# Substitutions in a nanobody against an ACT domain-containing protein

The target was an ACT domain-containing protein from a Chloroflexota bacterium, possibly just one domain of it: MKQITVNVENEVGVIAGVTSVLSKNGINILSLSTEVMEDSGVIFITTEDEDHDKALWWLADAGYKAMTDETLVITMPDEPGALAKVAERFRDHDINIQSLHIINRAHGHTTVSLSTDNQDKARELVKDQLVTTSGN

The starting binder was a nanobody (VHH): QVQLQESGGGLVQAGGSLRLSCAASGSISSKYFMGWYRQAPGKQRELVAAISSDGNTLYANSVKGRFTISRDNAANTVYLQMNSLKPEDTAVYYCNVRNFYYGDSGDNYWGQGTQVTVSS

Structure prediction before any mutation:
Amino acid sequence: MKQITVNVENEVGVIAGVTSVLSKNGINILSLSTEVMEDSGVIFITTEDEDHDKALWWLADAGYKAMTDETLVITMPDEPGALAKVAERFRDHDINIQSLHIINRAHGHTTVSLSTDNQDKARELVKDQLVTTSGN
Amino acid sequence: QVQLQESGGGLVQAGGSLRLSCAASGSISSKYFMGWYRQAPGKQRELVAAISSDGNTLYANSVKGRFTISRDNAANTVYLQMNSLKPEDTAVYYCNVRNFYYGDSGDNYWGQGTQVTVSS
Repeated sequence: MKQITVNVENEVGVIAGVTSVLSKNGINILSLSTEVMEDSGVIFITTEDEDHDKALWWLADAGYKAMTDETLVITMPDEPGALAKVAERFRDHDINIQSLHIINRAHGHTTVSLSTDNQDKARELVKDQLVTTSGN
Repeated sequence: QVQLQESGGGLVQAGGSLRLSCAASGSISSKYFMGWYRQAPGKQRELVAAISSDGNTLYANSVKGRFTISRDNAANTVYLQMNSLKPEDTAVYYCNVRNFYYGDSGDNYWGQGTQVTVSS
């Protein structure tokens, strides 16, 4: 799953500004989350797949510092502690989780998307949990 | 360091065609996005077309169906095929190369521009 990250100053109206750029260009936002620090913030955005590259261009065209990364989409048993085990594995290998979103809980499974500061290493660590393009 | 060189501009009659090229020299990854902007006298620079590293394309509404962007990754070159040209397409066309993968948009390179003039 592709995710857009926008680095912003922590100021009033920045979310309205970012969302206005996308709406003016006909881009639907599927999810938006923020992480705010004292003087700065990060906006995490997902769009329809066909809109992802357009969203990057339009945000950059408006002067925003937009980045793309492919999130890891993994599945696990829908049980207490399942997500904590994944987080502990990443921590034990010095991998920081930058974002995590629960996509779906169905049929005894939890599906999440996550972004890390080392996606190649993270991908190898959760290789057996990765959702493939073949449907699940 | 990346340097961009546009070519293919010139004078053409309305209804005609031109093909713009932009060759990138220096260290450029296949992950770079490439695009074309244009600026007419007295107007702001506007996005015309862009193509991602995966080949996904974007077009301004004013050029859809008339312009086609493509890239040759082996040659580090982006092309803009401009058909059915109109006088309102008259502008300086700029090549733009961006990297969205490295934590900010600091990798943002511009060419010097090439003039396209469409006479009525």

Residues are numbered sequentially along each chain, not by an antibody scheme. Every structure and effect on binding was computed, not measured.

The site combined a target helix, bearing Asp53, Lys54, Leu56, Trp57, Trp58, Ala60 and Asp61, with the loop and strand from Lys65 to Thr68. The nanobody met the helix with its three binding loops (CDRs) and framework residues Tyr37 and Leu47, while CDR3 also reached the strand. Each candidate was made from, and compared with, the working design, the best so far.

## Candidate 1

In this model, Leu58Ala, Gly103Lys and Asp104Ser appeared to leave predicted binding no better or worse. Shortening CDR2's Leu58 nearly removed its contact with target Lys54 and Trp58, and binder Tyr37 lost its hydrogen bond to target Asp61. Neither new CDR3 residue engaged the target, so the contacts did not explain this tolerance. The starting design stayed.

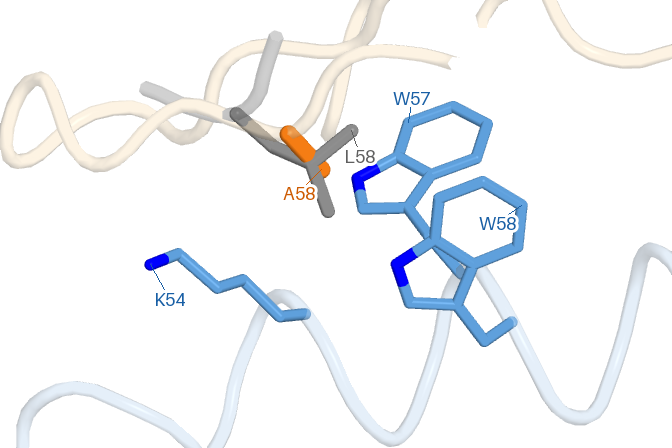
Leu58Ala, with the old side chain gray, the new one orange, and target Lys54, Trp57 and Trp58 blue. Here and below, any dashes link polar atoms that lie close in one sampled model; the text follows the consensus of the predictions, so the two can differ.

## Candidate 2

With Thr57Asp and Arg98Phe, binding was expected to be severely compromised. CDR3's Arg98 had rested against target Trp57 and Ala60, while CDR2's Thr57 only grazed target Lys54. Both substitutions made the binder more negative, but without a reliable model of the complex, neither could be blamed individually. Both were dropped.

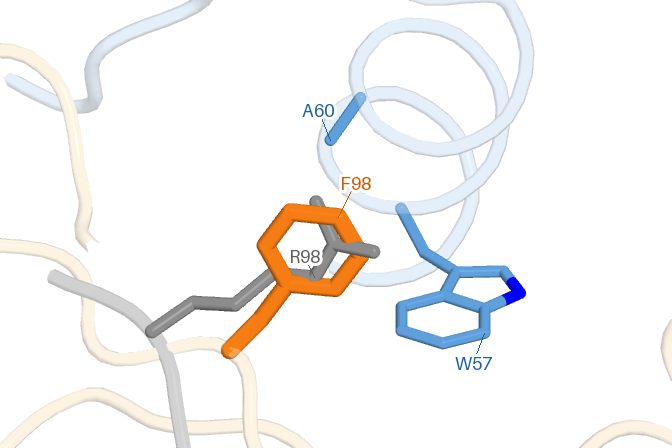
Arg98Phe beside target Trp57 and Ala60.

## Candidate 3

The Ser105Phe and Gly106Asn variant gained predicted affinity and became the working design. In CDR3, Ser105 had scarcely reached target Lys65, whereas phenylalanine lay against it, plausibly because a ring can cover lysine's hydrocarbon stem. Position 106 made no consistent contact before or after, although replacing glycine might have stiffened the loop.

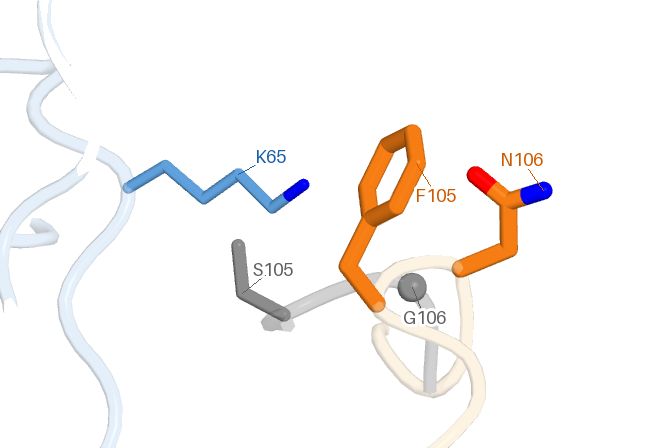
Ser105Phe and Gly106Asn near target Lys65, with the old binder superimposed on the new pose.

## Candidate 4

Asn56Arg and Phe100Ile appeared to leave the modelled nanobody much worse at binding, and were discarded. CDR2's Asn56 had hydrogen-bonded to target Asp53. CDR3's Phe100 had bridged helix and strand, covering target Leu56, Trp57 and Ala60 while pairing backbones with target Thr68. The variant could not be placed confidently, perhaps partly because branched isoleucine poorly replaced a flat ring.

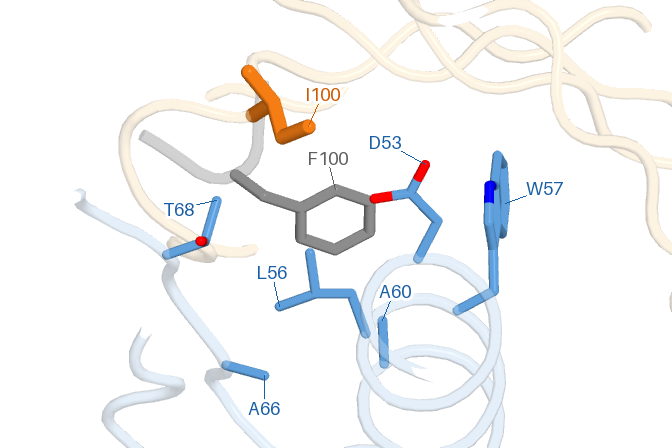
Phe100Ile, superimposed on the earlier pose, with target Leu56, Trp57, Ala60 and Thr68.

## Candidate 5

Making Asn56Ala and Leu58Trp improved predicted binding, and both were carried forward. Binder Ala56 gave up the hydrogen bond to target Asp53. The new tryptophan kept leucine's contacts with target Lys54, Trp57 and Trp58 and also reached Asp53. Its broader surface may have outweighed the lost bond, though the substitutions were not tested separately.

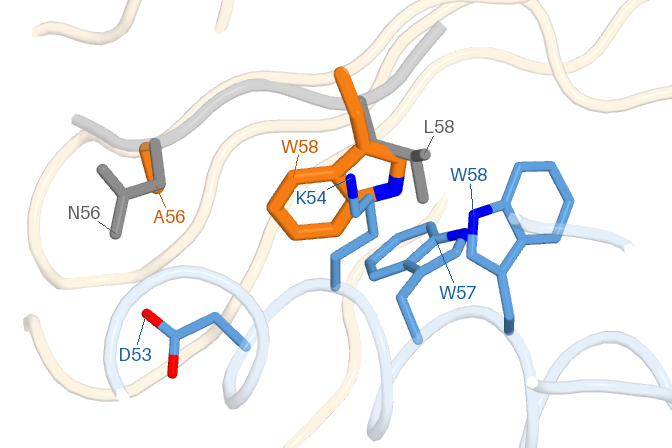
Leu58Trp and Asn56Ala with target Asp53, Lys54, Trp57 and Trp58.

## Candidate 6

The variant carrying Thr57His and Asn108Gln gained computed affinity and replaced the working design. Neither position, in CDR2 and CDR3 respectively, touched the target consistently before or after, leaving the gain unexplained.

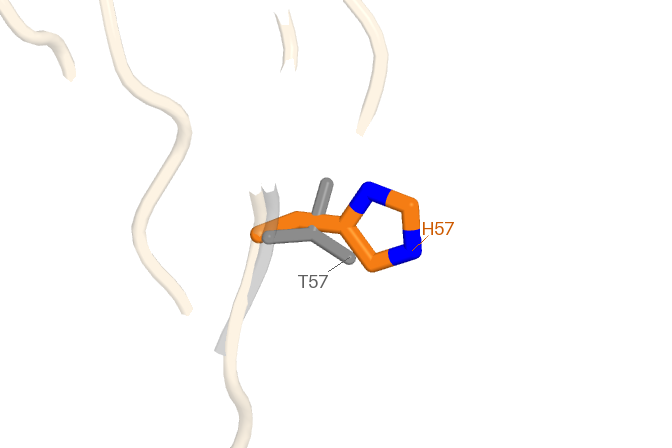
Thr57His, with no target residue close enough to draw.

## Candidate 7

In this model, Gly35Ala, Ser52Pro and Arg98Lys appeared to weaken predicted binding greatly. No dependable pose emerged, and none of the substitutions was kept. Binder Gly35 had skimmed target Trp57, Ser52 had hydrogen-bonded to target Asp53, and Arg98 by now had a salt bridge to target Asp61 and a hydrogen bond to Ala60's backbone. Alanine's added bulk, proline's lack of a hydroxyl or lysine's shorter reach could each have mattered.

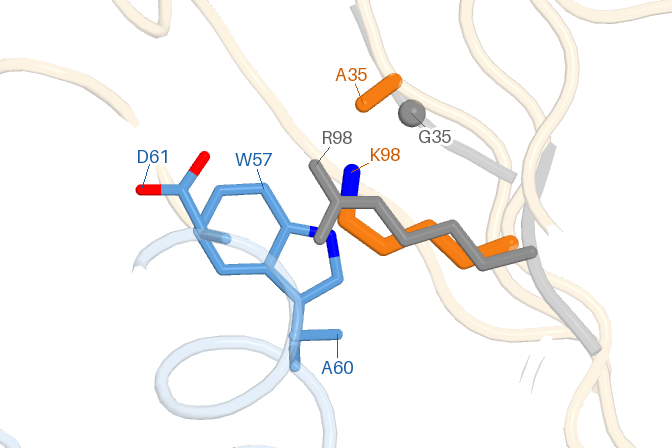
Arg98Lys and Gly35Ala with target Trp57, Ala60 and Asp61.

## Candidate 8

With Tyr101Phe and Asp104Tyr, binding was expected to suffer badly, so the working design stood. In CDR3, position 101 lost contact with target Thr68, while previously unengaged position 104 reached target Met67. Bonds changed elsewhere too: binder Lys31 gained a salt bridge to target Asp53, and binder Asp54 lost one to target Lys2. The new contacts apparently did not compensate for the rearrangement.

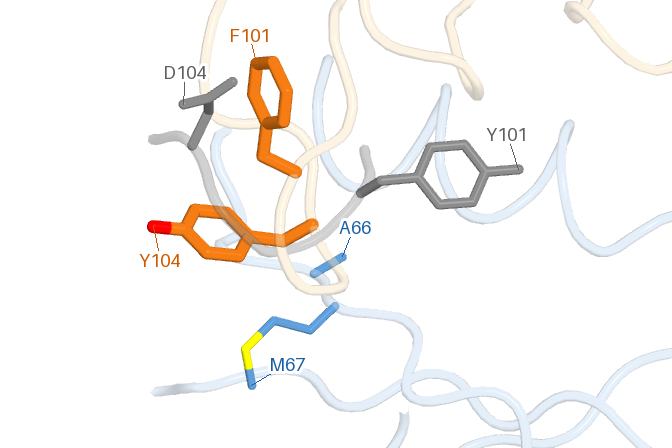
Asp104Tyr and Tyr101Phe near target Ala66 and Met67, with the old binder superimposed on the new pose.

## Candidate 9

The Gly35Ile, Ser52Lys and Phe105Lys variant lost much of its predicted affinity and was rejected. Its placement was uncertain. Isoleucine in CDR1 may have crowded target Trp57, and lysine, despite its complementary charge, may have been too long to replace Ser52 against target Asp53. Binder Phe105 had by then only brushed target Lys65 and Met67.

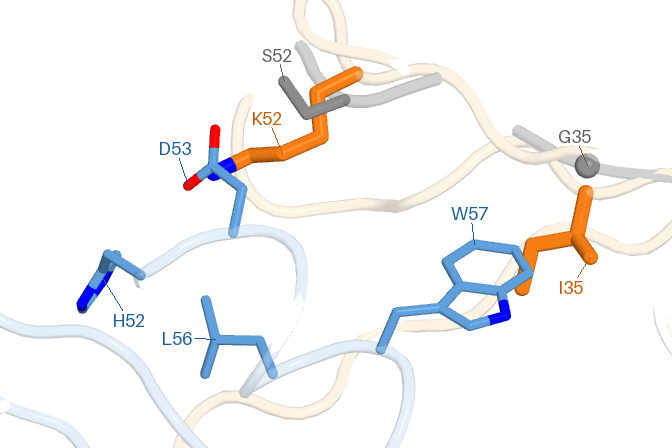
Ser52Lys and Gly35Ile, superimposed on the earlier pose, with target His52, Asp53, Leu56 and Trp57.

## Candidate 10

Trp58Leu and Phe100Leu appeared to make modelled binding far worse, and were dropped. Both binder rings had pressed against the target helix, including Trp57, and without them no convincing complex formed. Leucine had served at position 58 earlier, which cast suspicion on losing Phe100 without isolating it.

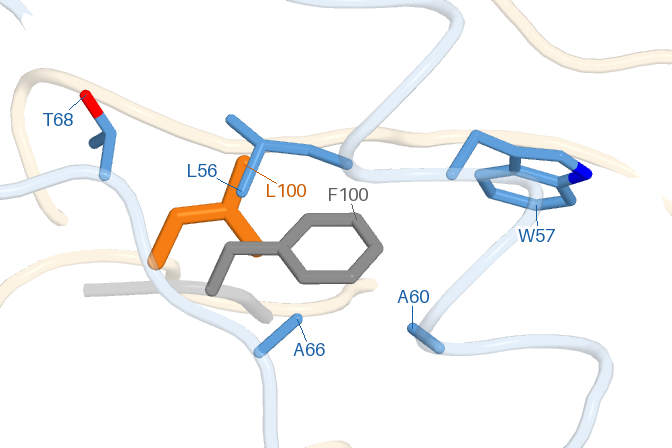
Phe100Leu with target Leu56, Trp57, Ala60, Ala66 and Thr68.

## Candidate 11

With Gly35Leu and Phe105Ile, binding was predicted to be greatly impaired, and neither was retained. Binder Gly35 had lightly touched target Trp57, as Phe105 had target Lys65 and Met67. The new pose was unreliable, but glycine's slight contact may have meant there was no room for a side chain.

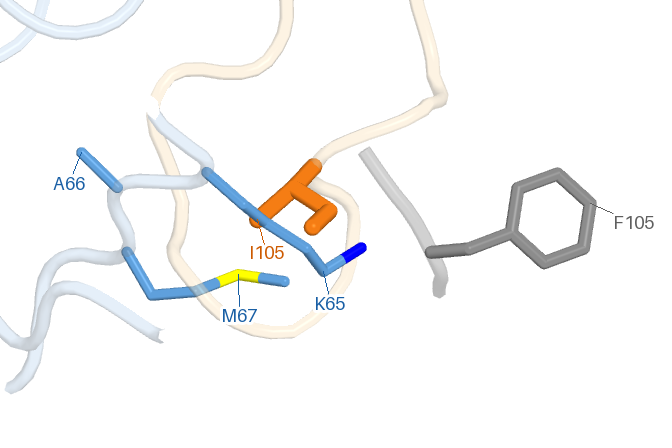
Phe105Ile, superimposed on the earlier pose, with target Lys65, Ala66 and Met67.

## Candidate 12

The Phe33Ser, Asp54Arg and Trp58Leu variant fell sharply in predicted affinity and was set aside. In a shifted pose, CDR1's position 33 lost target Asp53 and Leu56, and binder position 58 lost target Asp53 and Trp57. Reversing the charge at binder position 54 gained a salt bridge to target Asp53 but turned attraction to target Lys2 into likely repulsion. That trade probably could not offset two missing rings.

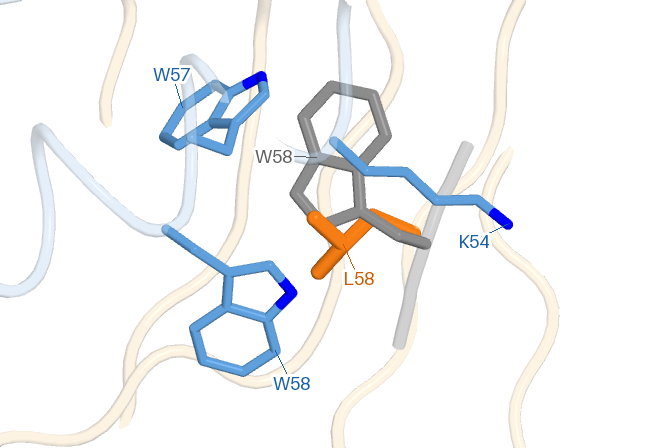
Trp58Leu near target Lys54, Trp57 and Trp58, with the old binder superimposed on the new pose.

## Candidate 13

In this model, Asn96Met and Asn106Gln appeared to leave predicted binding much weaker, and both were discarded. Methionine pressed on target Trp57, which Asn96 had hardly touched, while binder position 106 exchanged contact with target Lys65 for a hydrogen bond to target Tyr64's backbone. Binder Tyr37 lost its hydrogen bond to Trp57 and Phe100 its packing there, suggesting that methionine disturbed the fit around that ring.

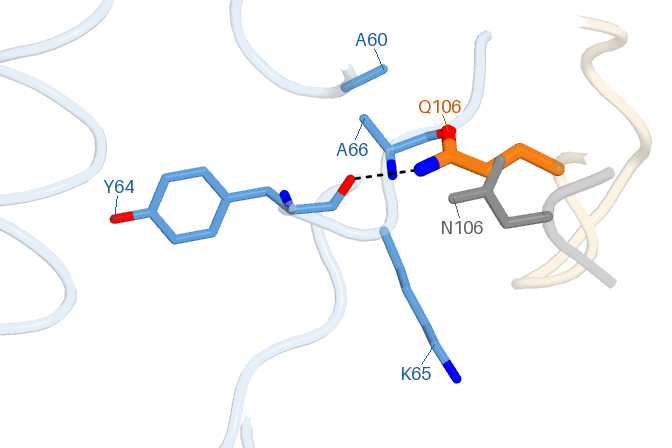
Asn106Gln with target Ala60, Tyr64, Lys65 and Ala66.

## Candidate 14

Making Arg98Tyr, Gly103Pro and Asn106Gly was predicted to strengthen binding, and this became the working design. Tyr98 stayed against target Trp57 and Ala60 but surrendered arginine's salt bridge and hydrogen bond. Position 103 remained unengaged, and the restored Gly106 largely released target Lys65. Binder Asn96 now packed against target Trp57, and Phe100 reached target Ala66, although Asp54 lost its salt bridge to target Lys2. A reshaped CDR3 may have fitted better overall.

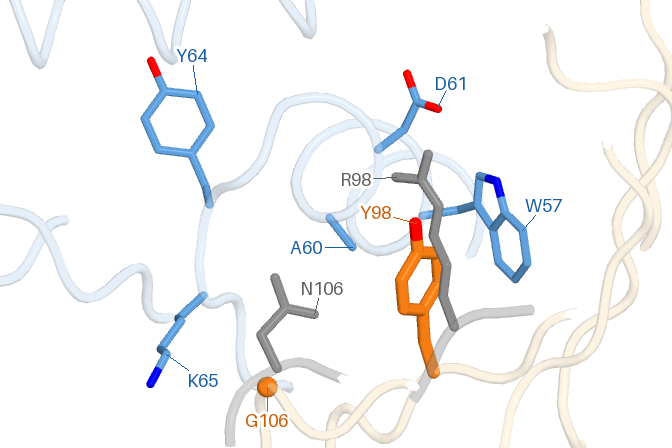
Arg98Tyr and Asn106Gly with target Trp57, Ala60, Asp61, Tyr64 and Lys65.

## Candidate 15

The Asn96Phe and Phe105Ile variant lost a great deal of computed affinity and was not kept. Binder Asn96 had sat against target Trp57, and Phe105 now covered target Asn7, Ala66 and Met67. Crowding at the first position and lost coverage at the second were plausible causes, but there was no trustworthy pose to examine.

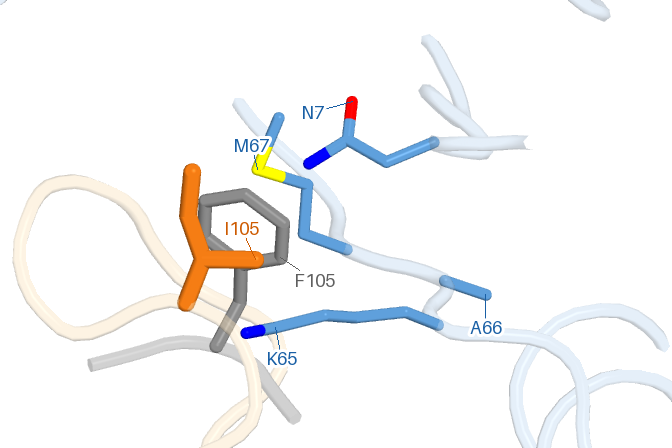
Phe105Ile with target Asn7, Lys65, Ala66 and Met67.

## The final design and what the target wants

Candidate 14 was best overall, with far better predicted binding than the start: QVQLQESGGGLVQAGGSLRLSCAASGSISSKYFMGWYRQAPGKQRELVAAISSDGAHWYANSVKGRFTISRDNAANTVYLQMNSLKPEDTAVYYCNVYNFYYPDFGDQYWGQGTQVTVSS

It carried Asn56Ala, Thr57His, Leu58Trp, Arg98Tyr, Gly103Pro, Ser105Phe and Asn108Gln.

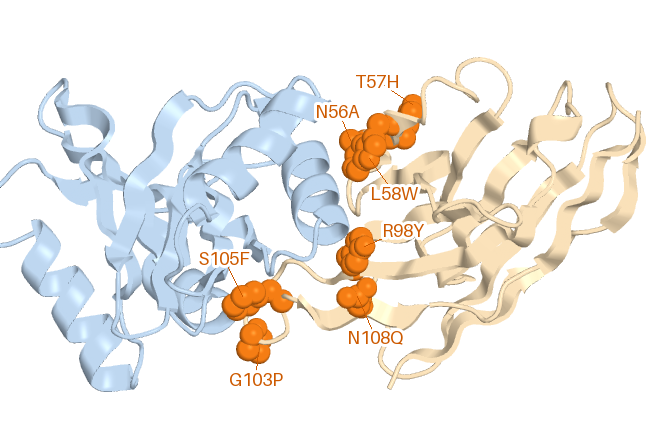
The final complex, with the target pale blue, the binder pale orange and side chains that differ from the start as orange spheres.

The predictions favored a largely aromatic enclosure for target Trp57 and its helix, built from binder Phe33, Tyr37, Leu47, Trp58, Tyr98 and Phe100. Hydrogen bonds joined binder Ser52 to target Asp53, Tyr37 to target Trp57 and Asp61, and Phe100's backbone to target Thr68. Binder Tyr101, Tyr102 and Phe105 extended the aromatic cover along the strand. Salt bridges appeared dispensable.

The predictions disfavored candidates that enlarged binder Gly35 or Asn96, replaced Ser52, or removed the rings at 33, 100 or 105. Because those substitutions always came with others, each warning was an inference. Together they pointed to broad rings across helix and strand, a small hydrogen-bond donor at target Asp53, and enough room for target Trp57.